Tuning a nanobody against a LytTR family protein

The target is a LytTR family DNA-binding domain-containing protein from Telluribacter, and the sequence used here may be just one domain of it.

Target sequence: MHLYPSVSTPKVPSVHVGAHTHVNPNTIVRMVALRNYTQLFFTDRKSFIVSRTLKYLEETLQPYGNFVRINRHESVNELYVKKCLKSGVVILRDESRIVPSRRRAKKTFEYFNGVQRLY

The binder is a nanobody of 118 residues, with starting sequence: EVQLVESGGGLVQPGGSLRLSCTASGMPYKGLKMGWYRQAPGNQRELAATIGNRRRPYYADSVKGRFTISRDKNTVYLQMNSLKPEDTAVYYCHLVAIQDGLKFREYWGQGTQVTVSS

The two are predicted to dock like this:
Amino acid sequence: MHLYPSVSTPKVPSVHVGAHTHVNPNTIVRMVALRNYTQLFFTDRKSFIVSRTLKYLEETLQPYGNFVRINRHESVNELYVKKCLKSGVVILRDESRIVPSRRRAKKTFEYFNGVQRLY
Amino acid sequence: EVQLVESGGGLVQPGGSLRLSCTASGMPYKGLKMGWYRQAPGNQRELAATIGNRRRPYYADSVKGRFTISRDKNTVYLQMNSLKPEDTAVYYCHLVAIQDGLKFREYWGQGTQVTVSS
């Protein structure tokens, strides 16, 4: 009798983010730059740090989701944004608050609240 | 329960066009990201295109310029032009929705066959 693996459930391809780790990009909530390293925060596992720059990860993950840069150090997965205040502060679904850089504040608000404008 | 109903697949000659559609129903929450993945026999399932709430599309390099994804509420469309034999695959509708907090759910359609054959 052969043991057949159960392959009936489709899966999103996992992406290598560094530290020999592959992840489902939909599980990444936000990424925080730490000099030349980036800390990845997840929905259902502990955060960890990889030796990849924030820019590198944004480019690598682009095909799988909208990661929006909020300030010099932080990008958020748009999937987990609950709301964006008029100040440009982004509130995530876990109630975390991400403060935009001064230069980005108005643009950040418009990005998350200007979607009613069709492209 | 959430249901994804796909349509629009079929047999087409190289250079032809098809339009896929997928409608999500039964959702407890608004769909946040919808898209199309495809799987040819013997291959891994791969992203073709996705589109989120803000209607920003993403395309795999292999389809960029030939496929157009669009969305109207809980219905996603994939306009496939200039089809090639390499586009032959089962195309799966994909939806990601978020429950309270950070609890995400993924949903898949049954798949629709697209065959491009001379």
């Amino acid at each position: 009798m052969h043991l057949y693996p159960s392959v009936s459930t489709p899966k999103v391809p996992s992406v290598h983010v560094g530290a020999h780790t592959h992840v489902n990009p939909n599980t990444i909530v936000r990424m925080v730059a730490l000099r030349n390293y980036t800390q990845l925060f997840f929905t259902d596992r502990k955060s960890f740090i990889v030796s990849r720059t924030l820019k590198y990860l944004e480019e690598t993950l682009q095909p799988y989701g909208n990661f929006v840069r909020i300030n010099r150090h932080e990008s958020v997965n748009e999937l987990y944004v609950k709301k964006c205040l008029k100040s440009g502060v982004v509130i995530l679904r876990d109630e975390s608050r991400i403060v935009p850089s001064r230069r980005r504040a108005k643009k950040t608000f418009e990005y998350f609240n200007g979607v009613q404008r069709l492209y | 329960e959430v249901q994804l109903v796909e349509s629009g697949g079929g047999l087409v000659q190289p250079g032809g066009s098809l339009r896929l559609s997928c409608t999500a129903s039964g959702m407890p929450y608004k769909g946040l990201k919808m898209g199309w993945y495809r799987q040819a026999p013997g291959n891994q399932r791969e992203l073709a295109a996705t589109i989120g709430n803000r209607r920003r599309p993403y395309y795999a390099d292999s389809v960029k310029g030939r496929f157009t994804i669009s969305r109207d509420k809980n219905t996603v469309y994939l306009q496939m032009n200039s089809l090639k034999p390499e586009d032959t695959a089962v195309y799966y509708c994909h939806l990601v929705a978020i429950q309270d907090g950070l609890k995400f759910r993924e949903y898949w359609g049954q798949g629709t066959q697209v065959t491009v054959s001379s």

Numbering runs sequentially along each chain, without an antibody numbering scheme. The site spans several patches of the target. The nanobody's CDR3 loop lies against target Asn24, Asn26, Leu79, Tyr80 and Arg93, while CDR2 reaches target Gln62, Asn66, Glu78, Tyr111 and Phe112. CDR1 meets target Asn26, Tyr64 and Leu79, and the framework covers target Pro10 to Pro13 and Pro63.

All structures here are computed, so every effect on binding is a prediction rather than a measurement. Each mutant is made from, and compared with, the best design so far, which we call the parent sequence.

With R54N, Y58F, L102I and E106K together, predicted binding deteriorates sharply. In the parent, binder Arg54 forms a salt bridge with target Glu78, binder Tyr58 hydrogen-bonds to target Asn66, and binder Glu106 to target Asn24 and Asn26. Binder Leu102 sits among target Val29, Thr43, Tyr80, Arg93 and Asp94. The mutant cannot be placed reliably on the target, so we cannot read its contacts or single out a cause.

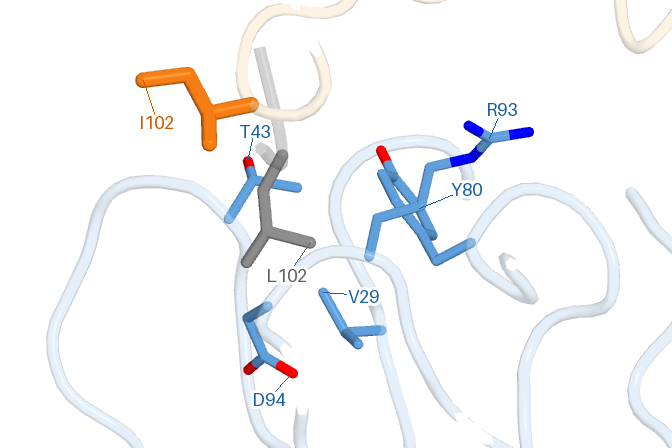
L102I laid onto the parent's pose, with the old side chain gray, the new one orange, and target Val29, Thr43, Tyr80, Arg93 and Asp94 blue. These views use one predicted model apiece and draw its polar contacts as dashes; the discussion ignores those that don't recur across predictions.

Consider P28T, R54W, A97R and F104T, which tend to leave modeled binding alone. Binder Trp54 gives up the salt bridge but hydrogen-bonds to the backbone of target Glu78 and rests against target Val81, Phe112 and Arg117. In CDR3, Thr104 trades packing on target Asn26 and Thr27 for a hydrogen bond to target Tyr80. Binder positions 28 and 97 make no lasting contact before or after. Gains and losses may simply cancel.

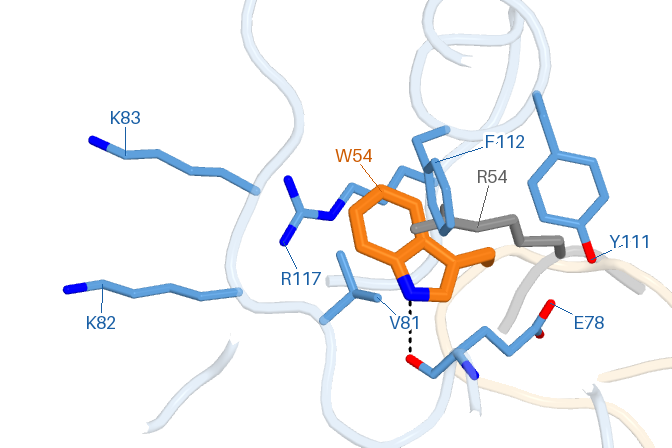
R54W with target Glu78, Val81, Phe112 and Arg117.

Next come R54N, R56G, V96G and F104Y. Relative to the parent sequence, predicted affinity is greatly lowered. Binder Asn54 keeps only a contact with target Tyr111, while the glycines give up Arg56's hold on that tyrosine and Val96's on target Leu79. Binder Tyr104 gains a hydrogen bond to target Asn26, but binder Glu106 loses its own, and the nanobody shifts. Probably too much supporting side chain has gone at once.

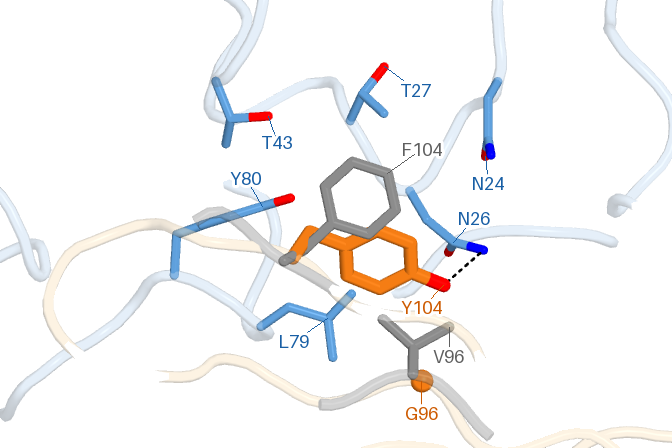
F104Y and V96G with target Asn26, Thr27 and Leu79.

The modeled interface after R56K, Y58F, G101A and F104Y is plausibly less stable. Binder Lys56 keeps arginine's charge but not its contact with target Tyr111, perhaps for want of the flat guanidinium group. Binder Phe58 has no hydroxyl to offer target Asn66. Binder Ala101 only grazes the target, and Tyr104's hydrogen bond to target Asn24 accompanies a changed pose. The CDR2 losses are reasonable suspects, though neither is isolated.

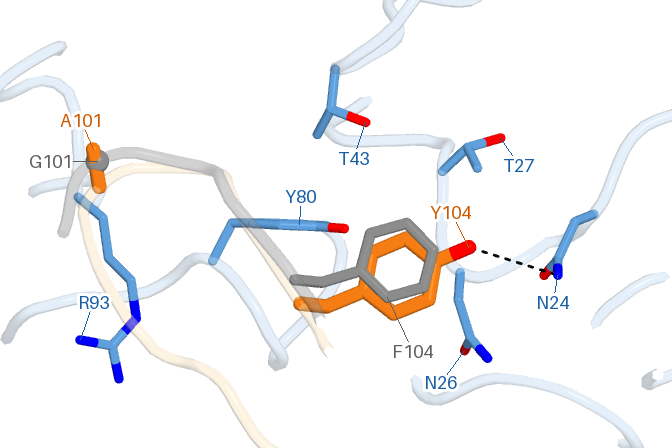
F104Y and G101A with target Asn24, Asn26, Thr27, Tyr80 and Arg93.

Predicted binding after F104S alone remains comparable. The binder's ring lay on target Asn26 and Thr27, whereas serine hydrogen-bonds to target Tyr80, and nearby CDR3 packing thins a little. A small hydroxyl side chain apparently serves as well as the aromatic. The parent stays unchanged, as it does after any tie.

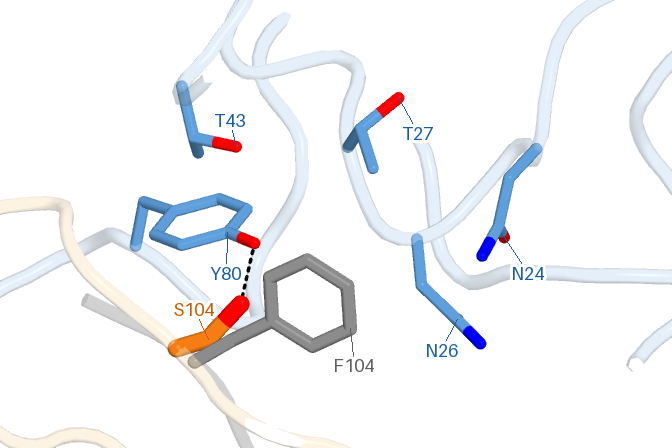
F104S with target Asn26, Thr27 and Tyr80.

Consider N53S, which is expected to leave binding much as it is. Neither side chain at this CDR2 position holds on to the target, so there is little to lose. Binder Tyr58 picks up a contact with target Pro63, with no evident benefit.

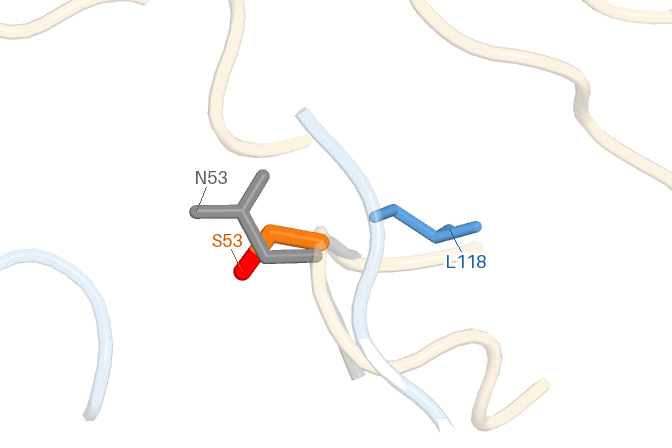
N53S with target Leu118.

With K33S, N53F, G101E and E106M, computed affinity is lowered. In CDR1, Lys33 hydrogen-bonds to target Asn26 and the backbone of target Tyr64, neither of which serine reaches. Binder Met106 leans on target Pro13 instead of bonding to target Asn24 and Asn26. Binder Phe53 and Glu101 merely brush the surface, and the pose moves. Depriving target Asn26 of its polar partners is a likely cost.

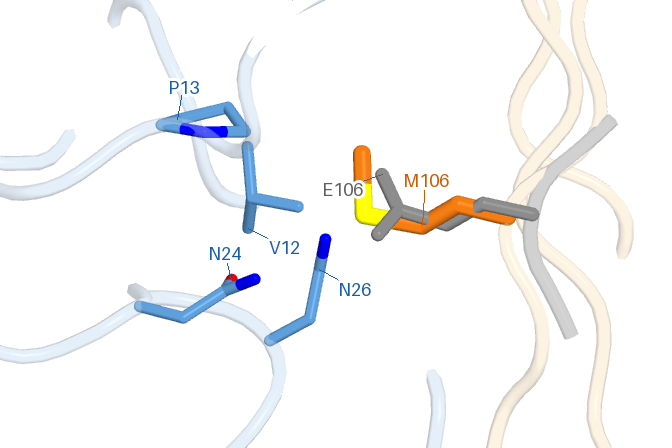
E106M with target Pro13, Asn24 and Asn26.

The interface after G101P is predicted to be about as stable as before. Glycine at this CDR3 position only skims target Arg93, while proline rests on target Asp94. The loop seems to accept the stiffer residue without profiting from it.

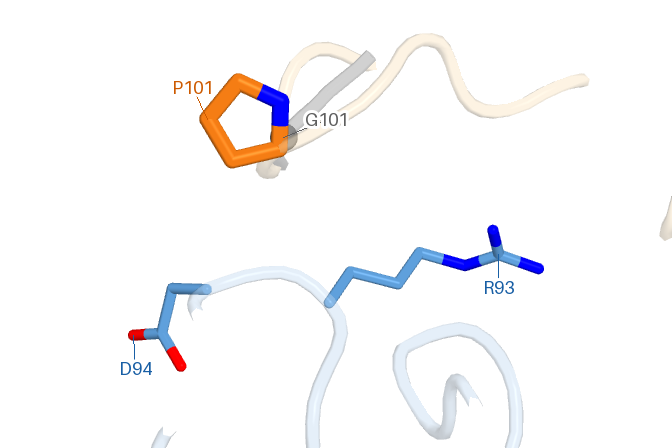
G101P with target Arg93 and Asp94.

Modeled binding after R54F holds steady. The binder's new ring still lies against target Glu78 and Phe112, but cannot form arginine's salt bridge or its hydrogen bond to the Phe112 backbone. This suggests that a broad side chain covering the patch can stand in for the charge.

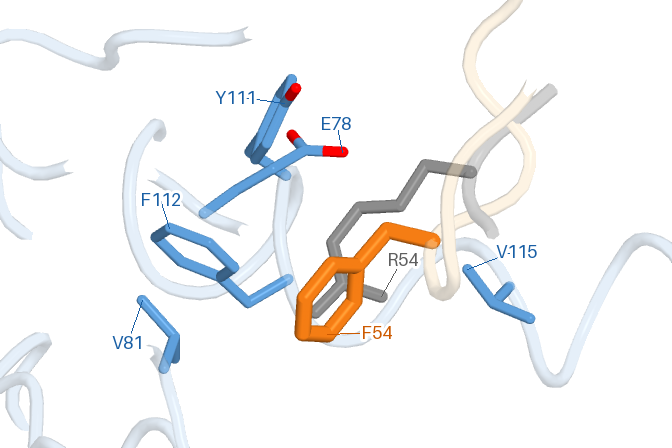
R54F with target Glu78, Val81, Tyr111 and Phe112.

Consider L32M, R54M, I98W and L102W, which worsen predicted binding by a wide margin. Binder Met32 lets go of target Leu79, and Met54 retains only target Phe112. Binder Trp98 keeps target Arg93 but loses isoleucine's contacts with target Leu79 and Tyr80. Binder Trp102 occupies roughly leucine's place, yet the nanobody is displaced. The tryptophans may be too bulky, and the weakened grip on target Leu79 may add to the damage.

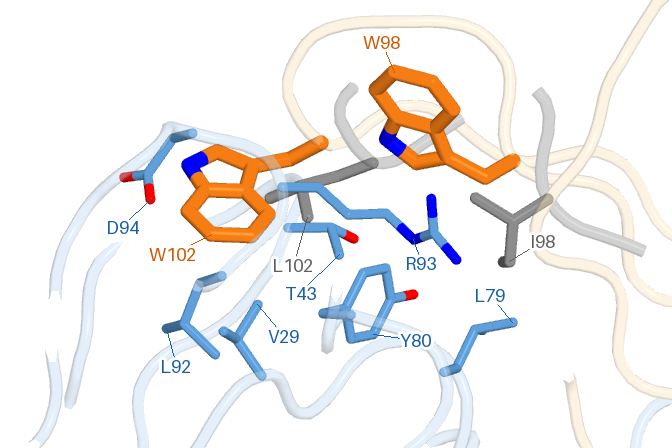
L102W and I98W with target Val29, Thr43, Leu79, Tyr80 and Arg93.

Now take T50I. Relative to the parent sequence, expected affinity is neither raised nor lowered. This CDR2 threonine hardly reaches target Pro63, while isoleucine packs against target Tyr64, and binder Tyr92 also meets target Pro10. The contacts do not explain why the extra packing brings no gain.

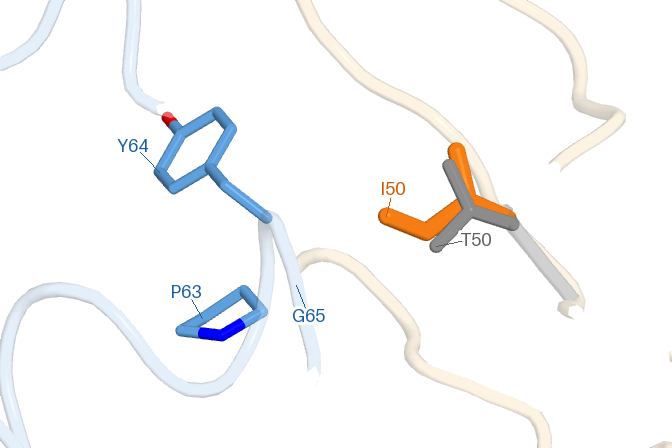
T50I with target Pro63, Tyr64 and Gly65.

After L32K, the modeled interface is plausibly as stable as before. Lysine's hydrocarbon stem can do some of leucine's work, and this CDR1 residue still touches target Leu79. Its positive tip comes close to target Arg93, but any repulsion appears tolerable.

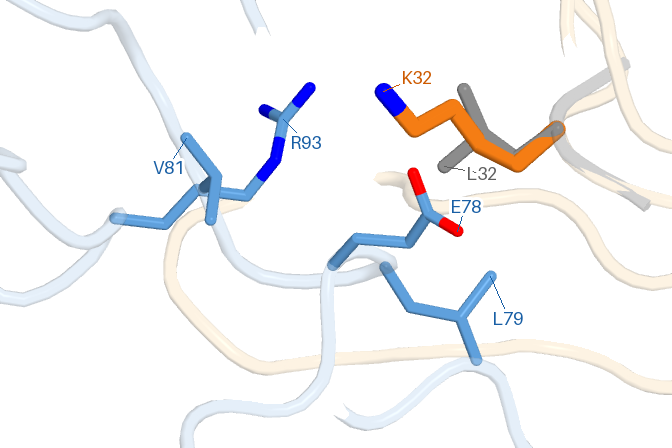
L32K with target Leu79 and Arg93.

Predicted binding after V96M, I98E, L102M and F104I, all in CDR3, falls steeply. Binder Glu98 gains a salt bridge with target Arg93 but abandons target Leu79 and Tyr80, which binder Ile104 now touches. Binder Met96 extends to target Asn26, and Met102 loses target Thr43. As the pose changes, binder Lys33 loses its bond to target Tyr64 and binder Arg54 its salt bridge. The new charge pair seems poor compensation for the rearrangement.

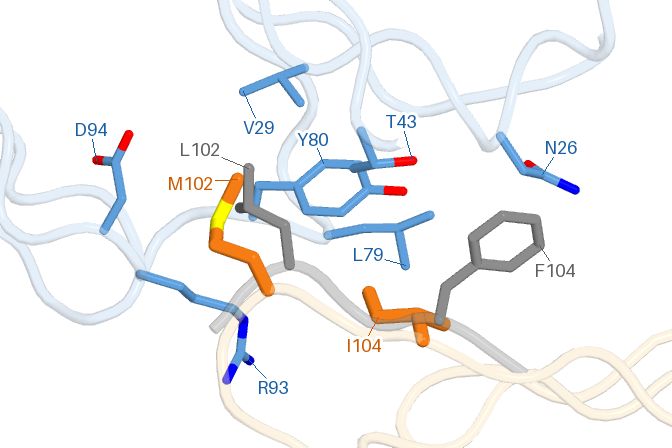
L102M and F104I with target Asn26, Val29, Thr43, Leu79, Tyr80 and Arg93.

Consider F104R, which by itself is expected to worsen binding severely. Phenylalanine's packing on target Asn26 and Thr27 gives way to a model too uncertain to interpret. Since serine is tolerated here, losing the ring is an unlikely cause. Arginine's length or positive charge is the more probable problem.

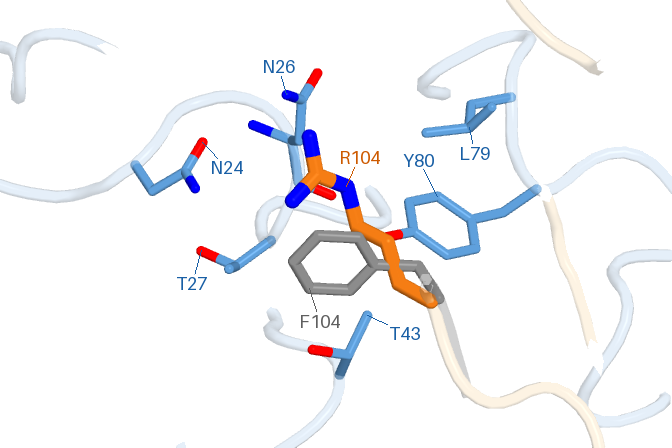
F104R laid onto the parent's pose, with target Asn26, Thr27 and Tyr80.

With R54W, R55G, K103L and F104S, predicted affinity is raised. In place of arginine's salt bridge, binder Trp54 hydrogen-bonds to the backbone of target Glu78 and covers that residue, Val81 and Phe112. Binder Gly55 drops a contact with target Leu118, position 103 stays off the target, and Ser104 sits lightly by target Tyr80. Tryptophan's mix of broad ring and hydrogen-bond donor looks well suited, but it also appeared in a neutral mutant, so the credit belongs to the combination. All four mutations enter the parent sequence.

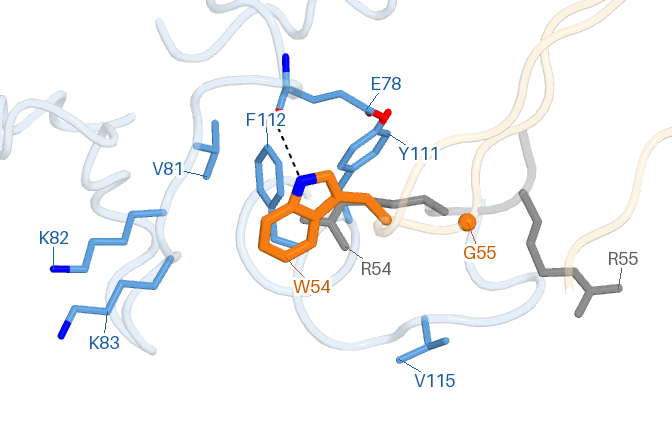
R54W and R55G with target Glu78, Val81 and Phe112.

The interface after V96L is predicted to be less stable. In CDR3, valine rests on target Leu79, whereas leucine meets target Asn26 instead. Binder Ile98 also loses target Leu79, and binder Glu106 loses its hydrogen bond to target Asn26, despite gains at binder Lys33 and Arg56. One extra carbon and a different branch point seem enough to unsettle the neighbors.

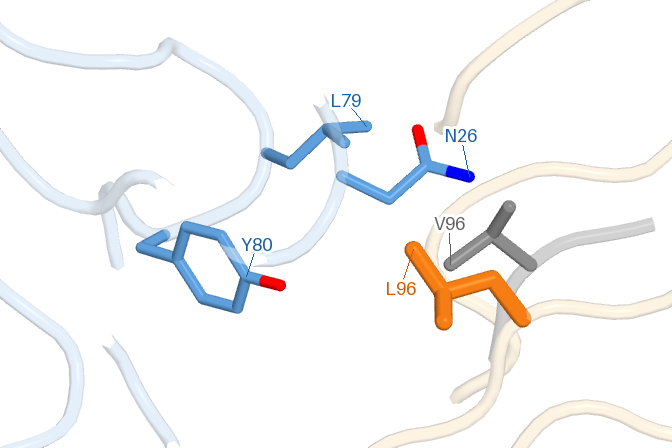
V96L with target Asn26, Leu79 and Tyr80.

Computed binding after Y58N improves. In the current parent, this CDR2 tyrosine only packs against target Gln62. Asparagine hydrogen-bonds to target Gln62 and Asn66, although binder Leu32 slips off target Leu79. An amide can both donate and accept hydrogen bonds, which probably suits these target amides. Y58N joins the parent sequence.

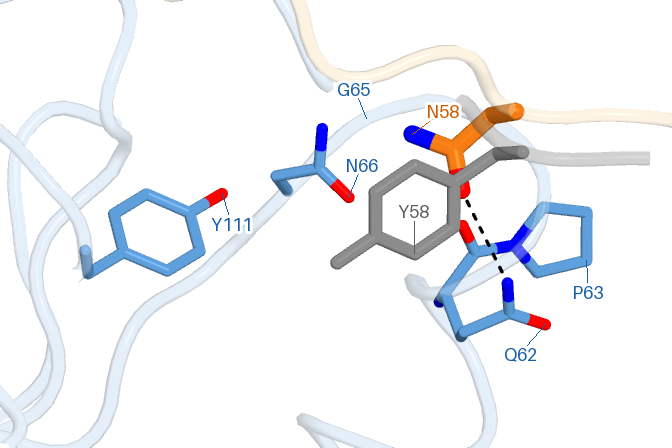
Y58N with target Gln62 and Asn66.

Consider K33R, N58D, G101S and S104L, which tend to worsen modeled binding. Binder Arg33 stays on target Leu79 but loses lysine's bonds to target Asn26 and Tyr64. Binder Asp58 keeps the bond to target Gln62 but not Asn66, and Leu104 exchanges serine's bond to target Tyr80 for packing on target Asn26. Binder Ser101 remains marginal, while Leu102 loosens. The lost hydrogen bonds likely matter, though their shares cannot be separated.

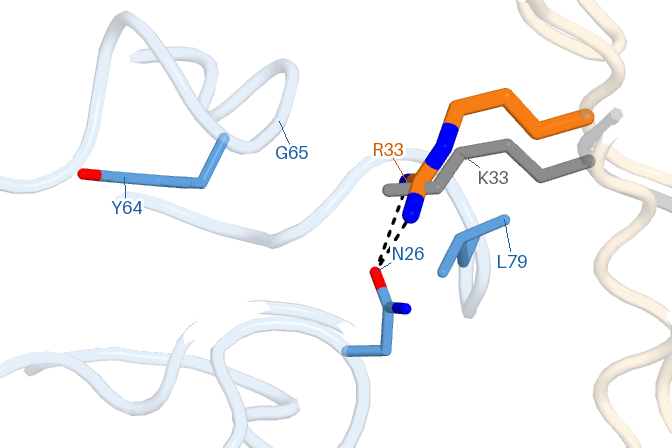
K33R with target Asn26, Tyr64 and Leu79.

With E106K alone, expected affinity is drastically lowered. The CDR3 glutamate hydrogen-bonds to target Asn24 and Asn26, and with lysine no dependable pose emerges. Lysine cannot accept those bonds, and it may also repel binder Lys33, which shares target Asn26. This mutation could also account for the first mutant's result.

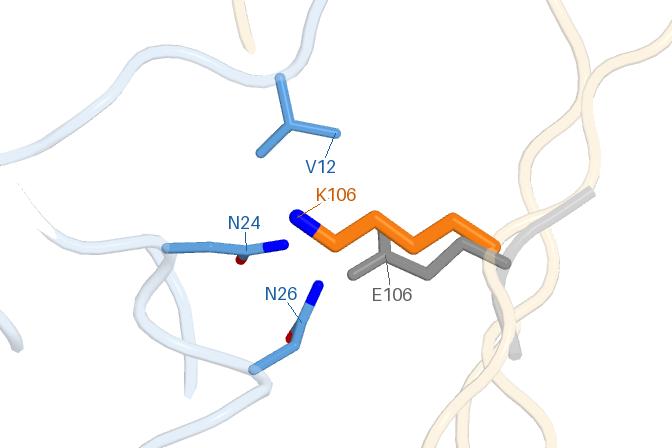
E106K laid onto the parent's pose, with target Val12, Asn24 and Asn26.

The best design overall carries R54W, R55G, Y58N, K103L and F104S. It is predicted to bind better than the starting nanobody, with moderate confidence in the modeled interface.

Final sequence: EVQLVESGGGLVQPGGSLRLSCTASGMPYKGLKMGWYRQAPGNQRELAATIGNWGRPNYADSVKGRFTISRDKNTVYLQMNSLKPEDTAVYYCHLVAIQDGLLSREYWGQGTQVTVSS

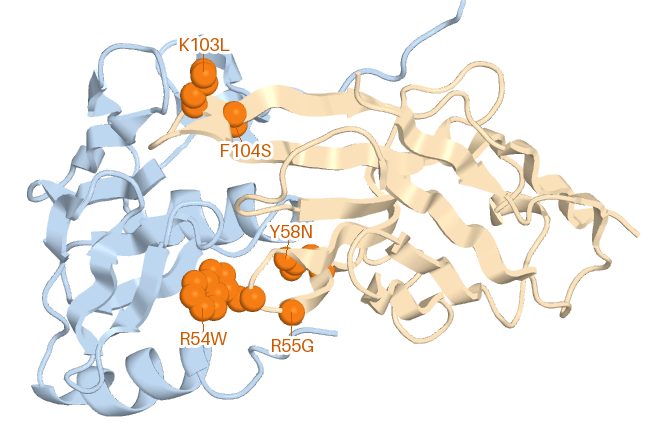
The whole final complex, with the target pale blue, the binder pale orange, and side chains that differ from the start as orange spheres.

For this target, the predictions favor polar partners around target Asn24 and Asn26, supplied by binder Glu106 and Lys33, with the lysine also reaching the backbone of target Tyr64. They favor compact hydrophobic side chains on the surface around target Leu79 and Tyr80, namely binder Val96, Ile98 and Leu102. Of these five positions, only 106 and 96 are tested singly. Framework residues Tyr37, Arg45, Leu47 and Trp108, never mutated, add packing at target Pro10 to Pro13 and Pro63.

In CDR2, the models prefer an amide at 58 facing target Gln62 and Asn66. They accommodate a broad side chain at 54, with tryptophan in the best design, and suggest keeping Arg56 against target Tyr111. A small hydroxyl suits binder position 104, while 32, 50, 53 and 101 each accept a substitution with little effect. The clearest things to avoid are lysine at 106, arginine at 104 and leucine at 96, along with combinations that strip or crowd the binder's packing on target Leu79 and Tyr80.